# Changing a minibinder against a DjlA domain protein

The target is a bacterial protein containing a co-chaperone DjlA N-terminal domain. Its site combines a helical surface with neighboring loops.

Target sequence: MKKIESIAYLYASMMNSDDKIATKELESWYKAARKRWPEVTKEDAGNTLKNTLYFLKSQSSSERINNLEIVLKELKTNLKKTELDNLAKDLSDLIQSDGKITVGEINLAGLLRWKLGTDINFN

Starting binder, 68 residues: MKKEISELSKKDRKIALQGLKDFLGQPVTEEQVANIDLKEVINALIFFAKETGNPKYLRYAKELKRKL

A model of the two together, with the target as the first chain:
Amino acid sequence: MKKIESIAYLYASMMNSDDKIATKELESWYKAARKRWPEVTKEDAGNTLKNTLYFLKSQSSSERINNLEIVLKELKTNLKKTELDNLAKDLSDLIQSDGKITVGEINLAGLLRWKLGTDINFN
Amino acid sequence: MKKEISELSKKDRKIALQGLKDFLGQPVTEEQVANIDLKEVINALIFFAKETGNPKYLRYAKELKRKL
């Protein structure tokens, strides 16, 4: 899986999969994607996220968790610690803009802590 | 029946919040997690037990299951 698709998977996993993506959530994804891939267009980044959300919806709950763990392992292999910490910081934008925490965000933040040694801060 | 953490007894909210705080390794408030329902917390605690190998999360989940 390409790095952009792996990061899109994290964003999609934190977002509400019930098709109600907030504008602020999309903006957070675009900012993170274009920071890492300056040549990517909003259209291409948007399509990447949309396809990833569709992929997540086709999965059972256990498949989503298993694939998330695979994605995290790939990111640990391919990203430096500083890049992992920056990714966790960028992902925190999804939490800070809402003020509420979903169980999906807790599961992802905890997996980042236990698997990657990096933290999404909720405060 | 959908039952949110905010609708649980004080004892059960404390159990749920303790499990979430322990897994995250950071403080979270009842207000931040108020919209998570009981079934989601129970499933999360079972998941935490698997990922950490710590059976305390299964004990938390079992105590909350009795409220379903």

The target's helices contribute residues such as I65, V103, I106, N107, L111 and W114, while its loops contribute I95–T102 and D119–N123. Every structure and effect reported here comes from a computer prediction of the interface, not from measurement. Each mutant is built on, and compared with, the best design so far, called the baseline.

## V28→I and Q32→R

Is the mutant with V28→I and Q32→R predicted to bind better or worse than the starting design?

Better; predicted binding improves. In the binder's loop, Q32 already pairs backbones with target I101 and hydrogen-bonds to the backbone of F122. R32 keeps these links and adds bonds to the target backbone at Q96, S97 and G99, plausibly because arginine is long and rich in donors. I28 rests against target I101, which valine only grazes. Either change could be responsible, and both enter the baseline.

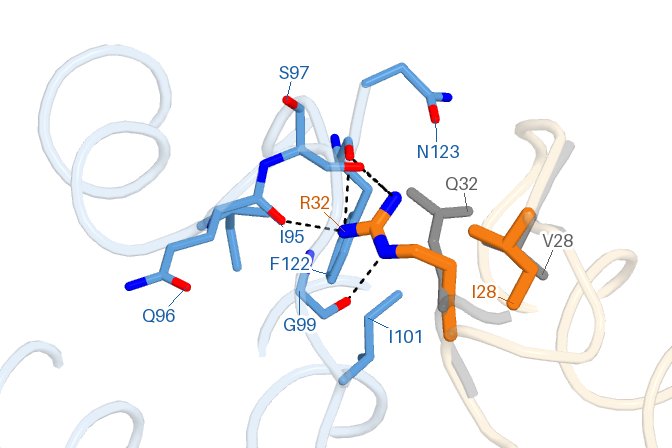
Q32→R and V28→I near target Q96, S97, G99, I101 and F122, with old side chains gray, new ones orange and target residues blue. Dashes in these pictures mark polar contacts in a single prediction; a bond that most other predictions lack is treated as absent in the text.

## L20→H, I36→Q and F47→T

Do L20→H, I36→Q and F47→T make a better binder?

No, a far worse one is predicted. In the baseline, L20 meets target I106, I36 meets V103, and F47 covers I65, N107 and L111. The mutant cannot be placed reliably, so its contacts are unknown, but making these hydrophobic positions polar is a likely cause.

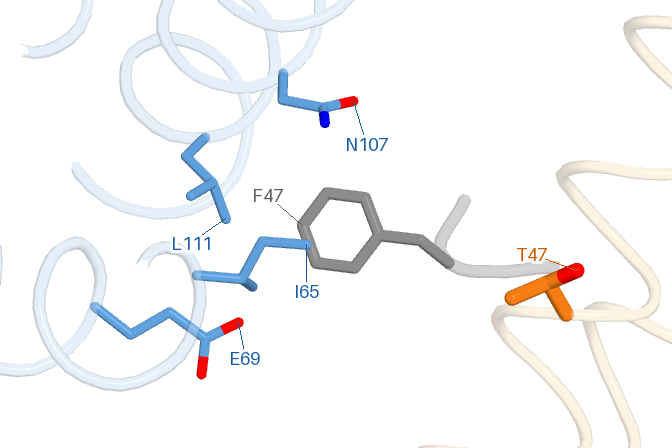
F47→T, overlaid on the baseline pose, near target I65, N107 and L111.

## F23→Y, Q26→S and F47→H

F23→Y, Q26→S and F47→H: keep or toss?

Toss; modelled binding worsens. Serine appears too short to reproduce the hydrogen bonds from binder Q26 to the target backbone at I120 and F122. H47 retains target I65 and L111 but loses N107. Y23 stays against target G110 and also engages W114, so it need not share the blame.

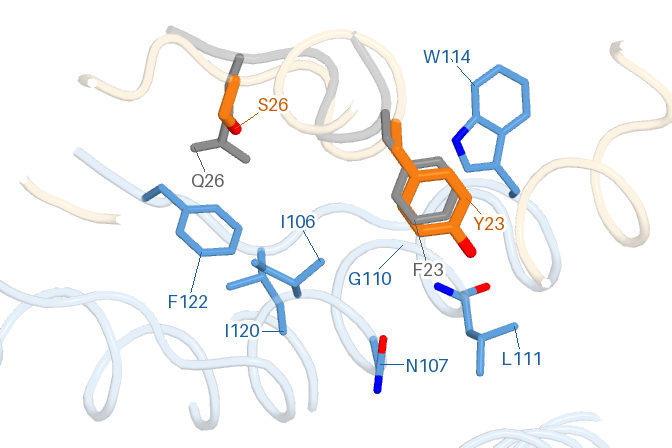
F23→Y and Q26→S near target G110, W114, I120 and F122.

## L20→K and Q26→R

Would a mutant with L20→K and Q26→R bind better or worse than the baseline?

Far worse, by prediction, and no dependable complex emerges. Lysine puts a charge where leucine meets the target's nonpolar I106, and arginine may not fit where glutamine bonds to target I120 and F122. Either could be costly.

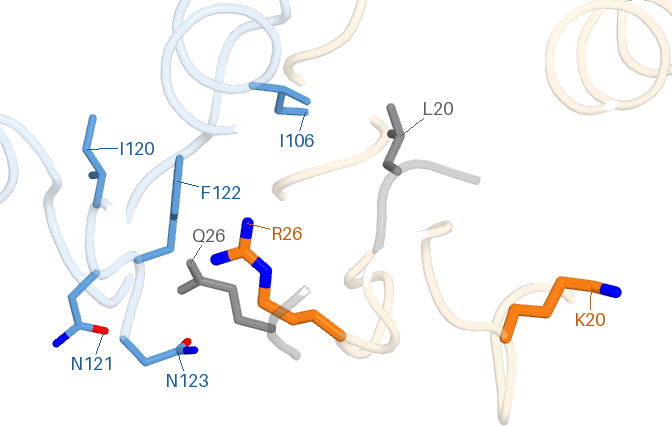
Q26→R and L20→K, overlaid on the baseline pose, near target I106, I120 and F122.

## L20→E, I28→V and R32→K

Is the binder improved by L20→E, I28→V and R32→K?

No, its expected binding is much weaker, and its placement is uncertain. Glutamate seems a poor partner for target I106, valine offers I101 less surface, and lysine lacks arginine's broad array of donors for the target's loop backbone.

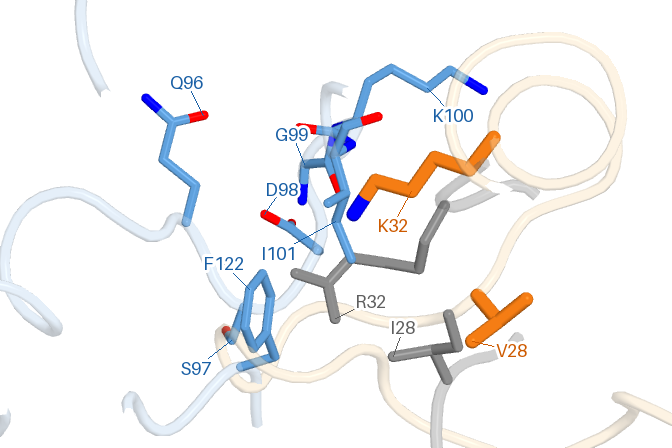
R32→K and I28→V, overlaid on the baseline pose, near target Q96, G99 and I101.

## L20→D, R32→I and F48→T

Should L20→D, R32→I and F48→T stay or go?

They go; computed binding falls sharply, leaving no trustworthy structure. Binder L20 and F48 both touch target I106 in the baseline, and both become small and polar. Isoleucine also cannot make R32's side-chain hydrogen bonds. Polar replacements for L20 consistently accompany large losses, though always alongside other changes.

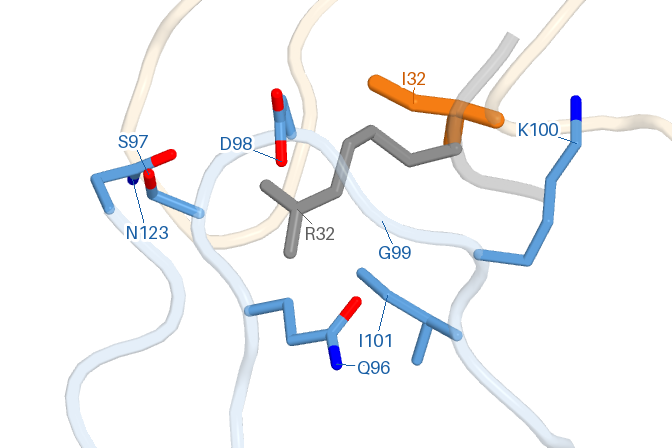
R32→I, overlaid on the baseline pose, near target Q96, S97, G99 and I101.

## R32→T, N35→Y and F48→W

With R32→T, N35→Y and F48→W, does binding rise or drop?

It drops steeply in the prediction. Of arginine's network, T32 retains only the backbone pairing with target I101, and binder P27, I28 and E31 lose contacts too. New hydrogen bonds from Y35 to the target's I101 backbone and from W48 to target N107 apparently cannot compensate for the loosened loop.

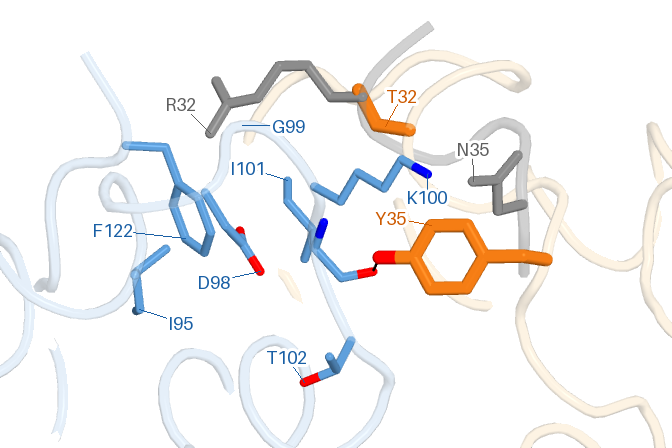
R32→T and N35→Y near target G99, K100 and I101.

## R32→T, N35→W and E51→L

Do R32→T, N35→W and E51→L strengthen the binder?

No, they are predicted to weaken it greatly. T32 touches target I101 but loses even the backbone pairing, while W35 lies against K100 as asparagine does. In helix 2, L51 gains contact with target W114 but gives up the salt bridge to K115. Added hydrophobic surface seems a poor exchange for these polar links.

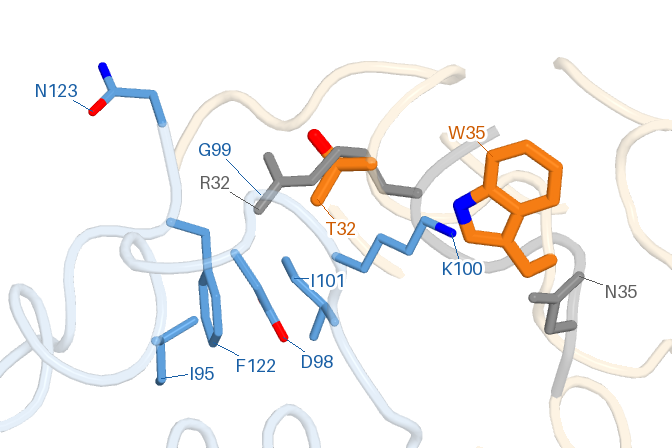
R32→T and N35→W near target K100, I101 and F122.

## E31→D, V41→F and F47→L

E31→D, V41→F and F47→L: keep or discard?

Keep; modelled binding improves, and all three join the baseline. The contacts at these positions do not explain why. D31 keeps the backbone bond to target K100, L47 meets target I65, N107 and L111 as phenylalanine does, and position 41 has no lasting target contact before or after. The binder may settle more closely elsewhere, since F23, L24 and I28 gain contacts with target R113, A109 and F122, respectively.

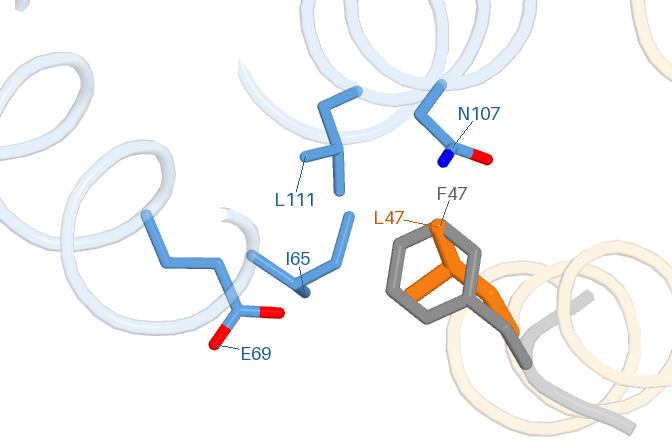
F47→L near target I65, E69, N107 and L111.

## R32→E and N35→D

Does the mutant with R32→E and N35→D bind better or worse than the baseline?

Worse; predicted binding drops. E32 holds on to target I101 but loses the bonds to the backbone of Q96, S97, G99 and F122, as expected of a side chain that cannot donate to carbonyls. D35 forms a salt bridge with target K100, which may cushion the loss.

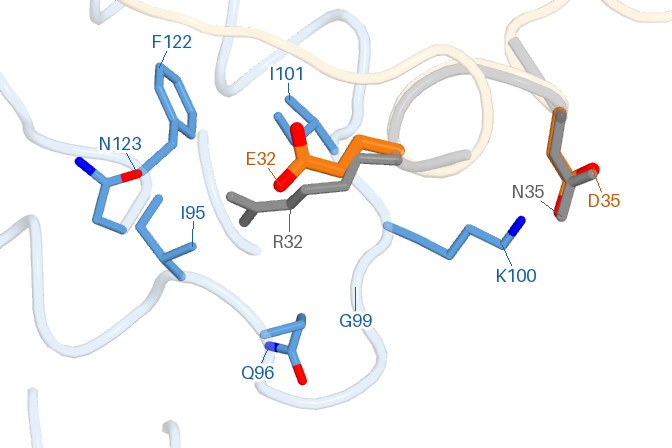
R32→E and N35→D near target Q96, G99, K100 and I101.

## L24→I, I36→T and F48→M

Do L24→I, I36→T and F48→M make a better binder?

No, predicted binding is about the same, and the baseline stands. I24 preserves leucine's contacts with target A109 and F122. T36 only brushes target V103, and M48 lets go of I106, which binder F23 now reaches. The original contacts at 36 and 48 seem dispensable in this combination.

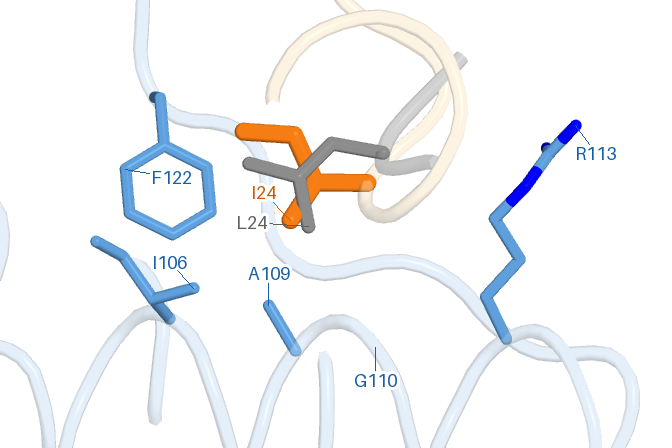
L24→I near target I106, A109 and F122.

## F23→P and G25→R

F23→P and G25→R: keep or toss?

Toss; computed binding is far poorer, with no reliable placement. Baseline F23 lies against target G110 and W114, and its backbone bonds to R113 and W114. Proline removes the aromatic ring and may distort helix 1. R25 replaces a flexible glycine and could repel nearby target R113.

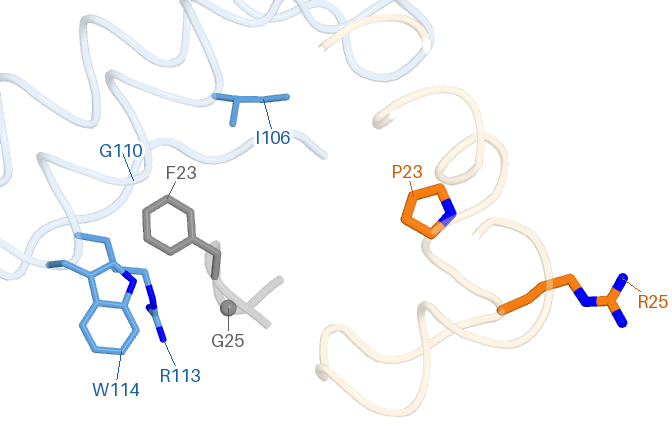
F23→P and G25→R, overlaid on the baseline pose, near target G110, R113 and W114.

## L24→K, I28→M and T52→P

Would L24→K, I28→M and T52→P tighten or weaken binding?

They weaken predicted binding severely, and the mutant's contacts cannot be trusted. Lysine brings charge to the spot where L24 meets target A109 and F122. Proline may disrupt helix 2 where T52 touches target W114. Methionine keeps the nonpolar character that I28 presents to target I101 and F122, but its own effect is hidden.

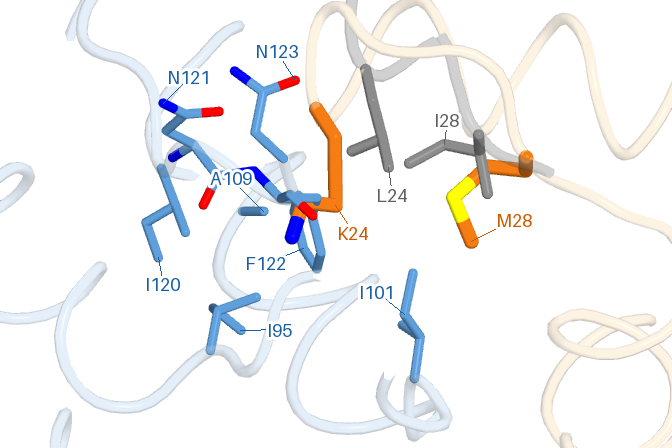
L24→K and I28→M, overlaid on the baseline pose, near target I101, A109 and F122.

## Q26→K and R32→N

Is the binder better with Q26→K and R32→N?

No, it is predicted to be far worse. K26 still leans on target F122 but loses the bonds to the I120 and F122 backbone. The shorter N32 keeps target G99 and I101 while missing Q96, S97 and F122. A new salt bridge from binder D31 to target K100 evidently does not make up the difference.

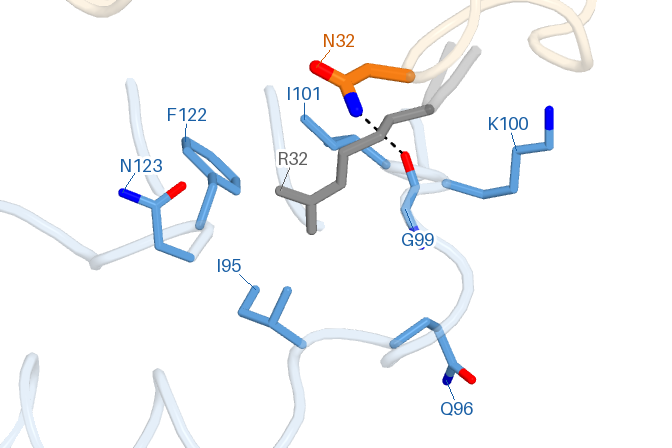
R32→N near target Q96, G99, I101 and F122.

## L24→F, F48→D and E51→D

Are L24→F, F48→D and E51→D worth keeping?

No; expected binding worsens greatly. F24 adds contact with target I106, but D48 loses it and puts a charge near G110 and L111. D51 keeps the salt bridge to target K115 yet no longer reaches L111 or W114. Binder L47 also loses target N107 and L111, and binder K50 its salt bridge to E69, suggesting that helix 2 sits less snugly.

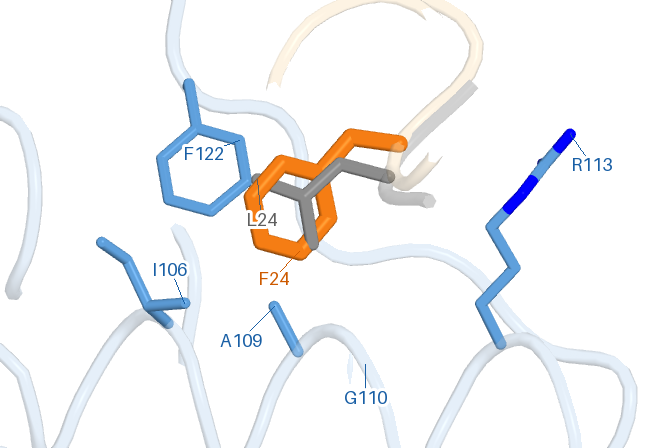
L24→F near target I106, A109 and F122.

## D22→E, A44→S and L64→I

Does the mutant with D22→E, A44→S and L64→I bind better or worse?

Better; computed binding improves, and all three changes enter the baseline. In helix 2, S44 turns alanine's glancing contact with target N107 into a hydrogen bond. E22 now skims target R113 and W114, while position 64 in helix 3 still has no steady target contact. Binder N43 gains a bond to target S61, and F23 and L24 reach target I106. Serine offers the most direct explanation, but it is not tested alone.

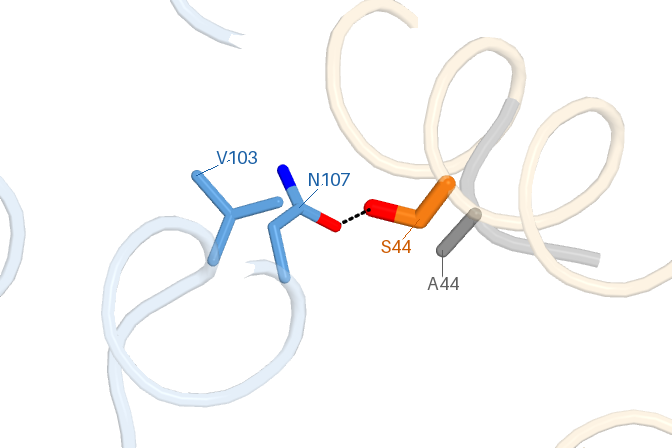
A44→S near target V103 and N107.

## F23→K, L24→Q and R32→S

Do F23→K, L24→Q and R32→S improve the binder?

No, predicted binding is much worse, and no convincing complex forms. Polar side chains replace the hydrophobic pair covering target I106, A109, G110, W114 and F122. Serine is also probably too short to span the target's loops as R32 does.

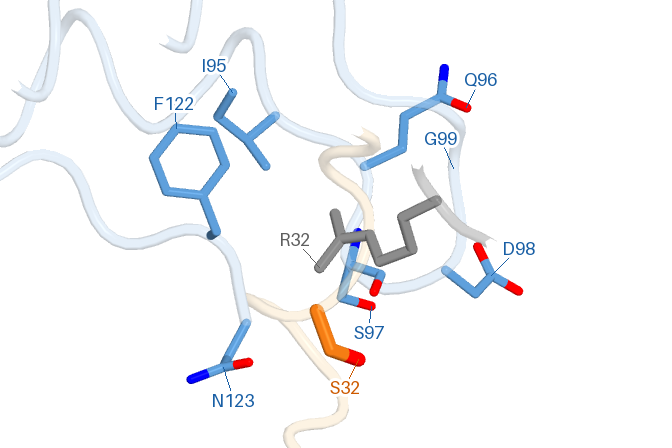
R32→S, overlaid on the baseline pose, near target Q96, S97, G99 and F122.

## R32→V and E40→W

Should R32→V and E40→W stay or go?

They go; modelled binding falls a long way. V32 touches target I101 but makes none of arginine's hydrogen bonds, and binder D31 loses its bond to K100. W40 keeps target V103 and adds S61, apparently too little in return.

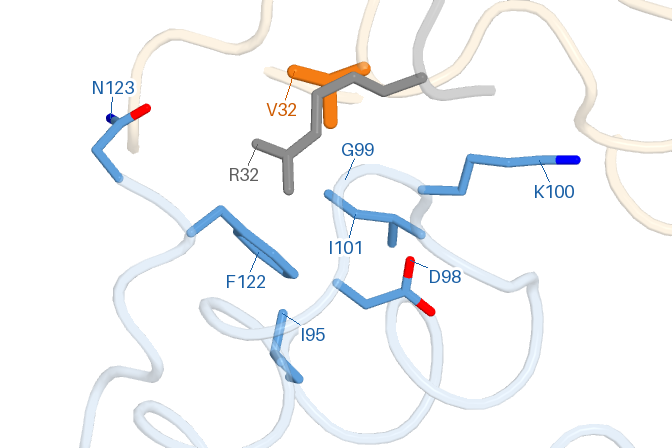
R32→V near target G99, K100, I101 and F122.

## Q26→L and N35→W

With Q26→L and N35→W, is binding better or worse than the baseline's?

Far worse, in the prediction. L26 lies along target I120, N121 and F122, but its side chain cannot hydrogen-bond to their backbone. Binder L24 and I28 also lose target F122, while W35 gains firmer contact with K100. Filling the space at position 26 seems insufficient without glutamine's amide.

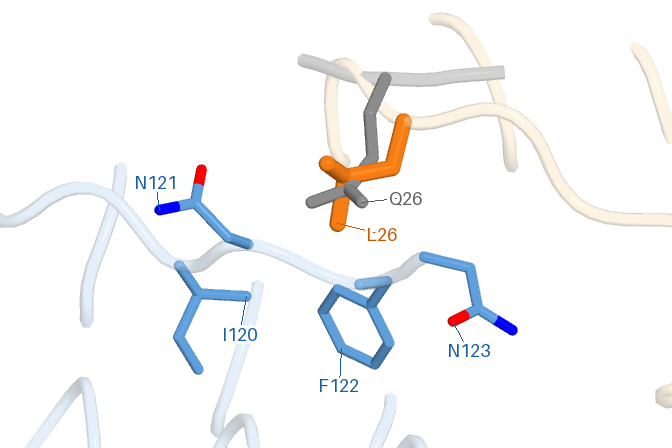
Q26→L near target I120, N121, F122 and N123.

## The resulting design

The best design carries D22→E, V28→I, E31→D, Q32→R, V41→F, A44→S, F47→L and L64→I, and is predicted to bind far better than the start.

Its sequence: MKKEISELSKKDRKIALQGLKEFLGQPITEDRVANIDLKEFINSLILFAKETGNPKYLRYAKEIKRKL

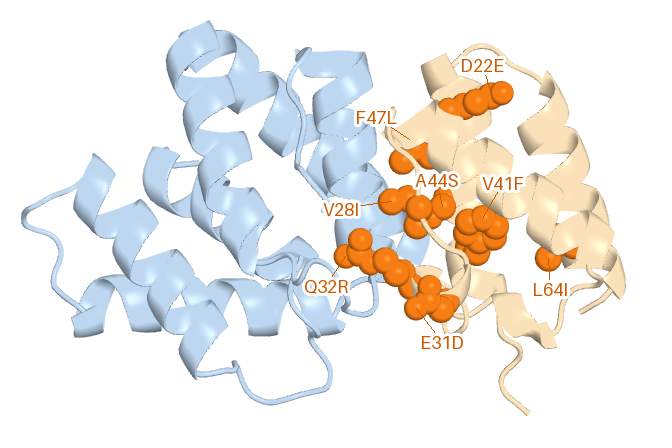
The whole final complex, with the target pale blue, the binder pale orange and side chains that differ from the start as orange spheres.

## What this target wants

Against the target's loops, the predictions favor side chains that hydrogen-bond to exposed backbone: arginine at binder position 32, reaching target Q96, S97, G99 and F122, and glutamine at 26, reaching I120 and F122. Every mutant replacing R32 or Q26 fares worse, although each carries other changes.

Against the target's helices, they favor hydrophobic residues at binder positions 20, 23 and 24, around target I106, and at 47, beside I65 and L111. The favored design also sets I28 against target I101 and F122, a small hydroxyl at 44 beside N107, and K50 and E51 opposite target E69 and K115. Binder positions 36 and 48 appear to tolerate some moderate changes.

The predictions argue against charged or polar residues in those hydrophobic patches, proline in the contacting helices, and extra bulk as a substitute for hydrogen bonds to the target's backbone.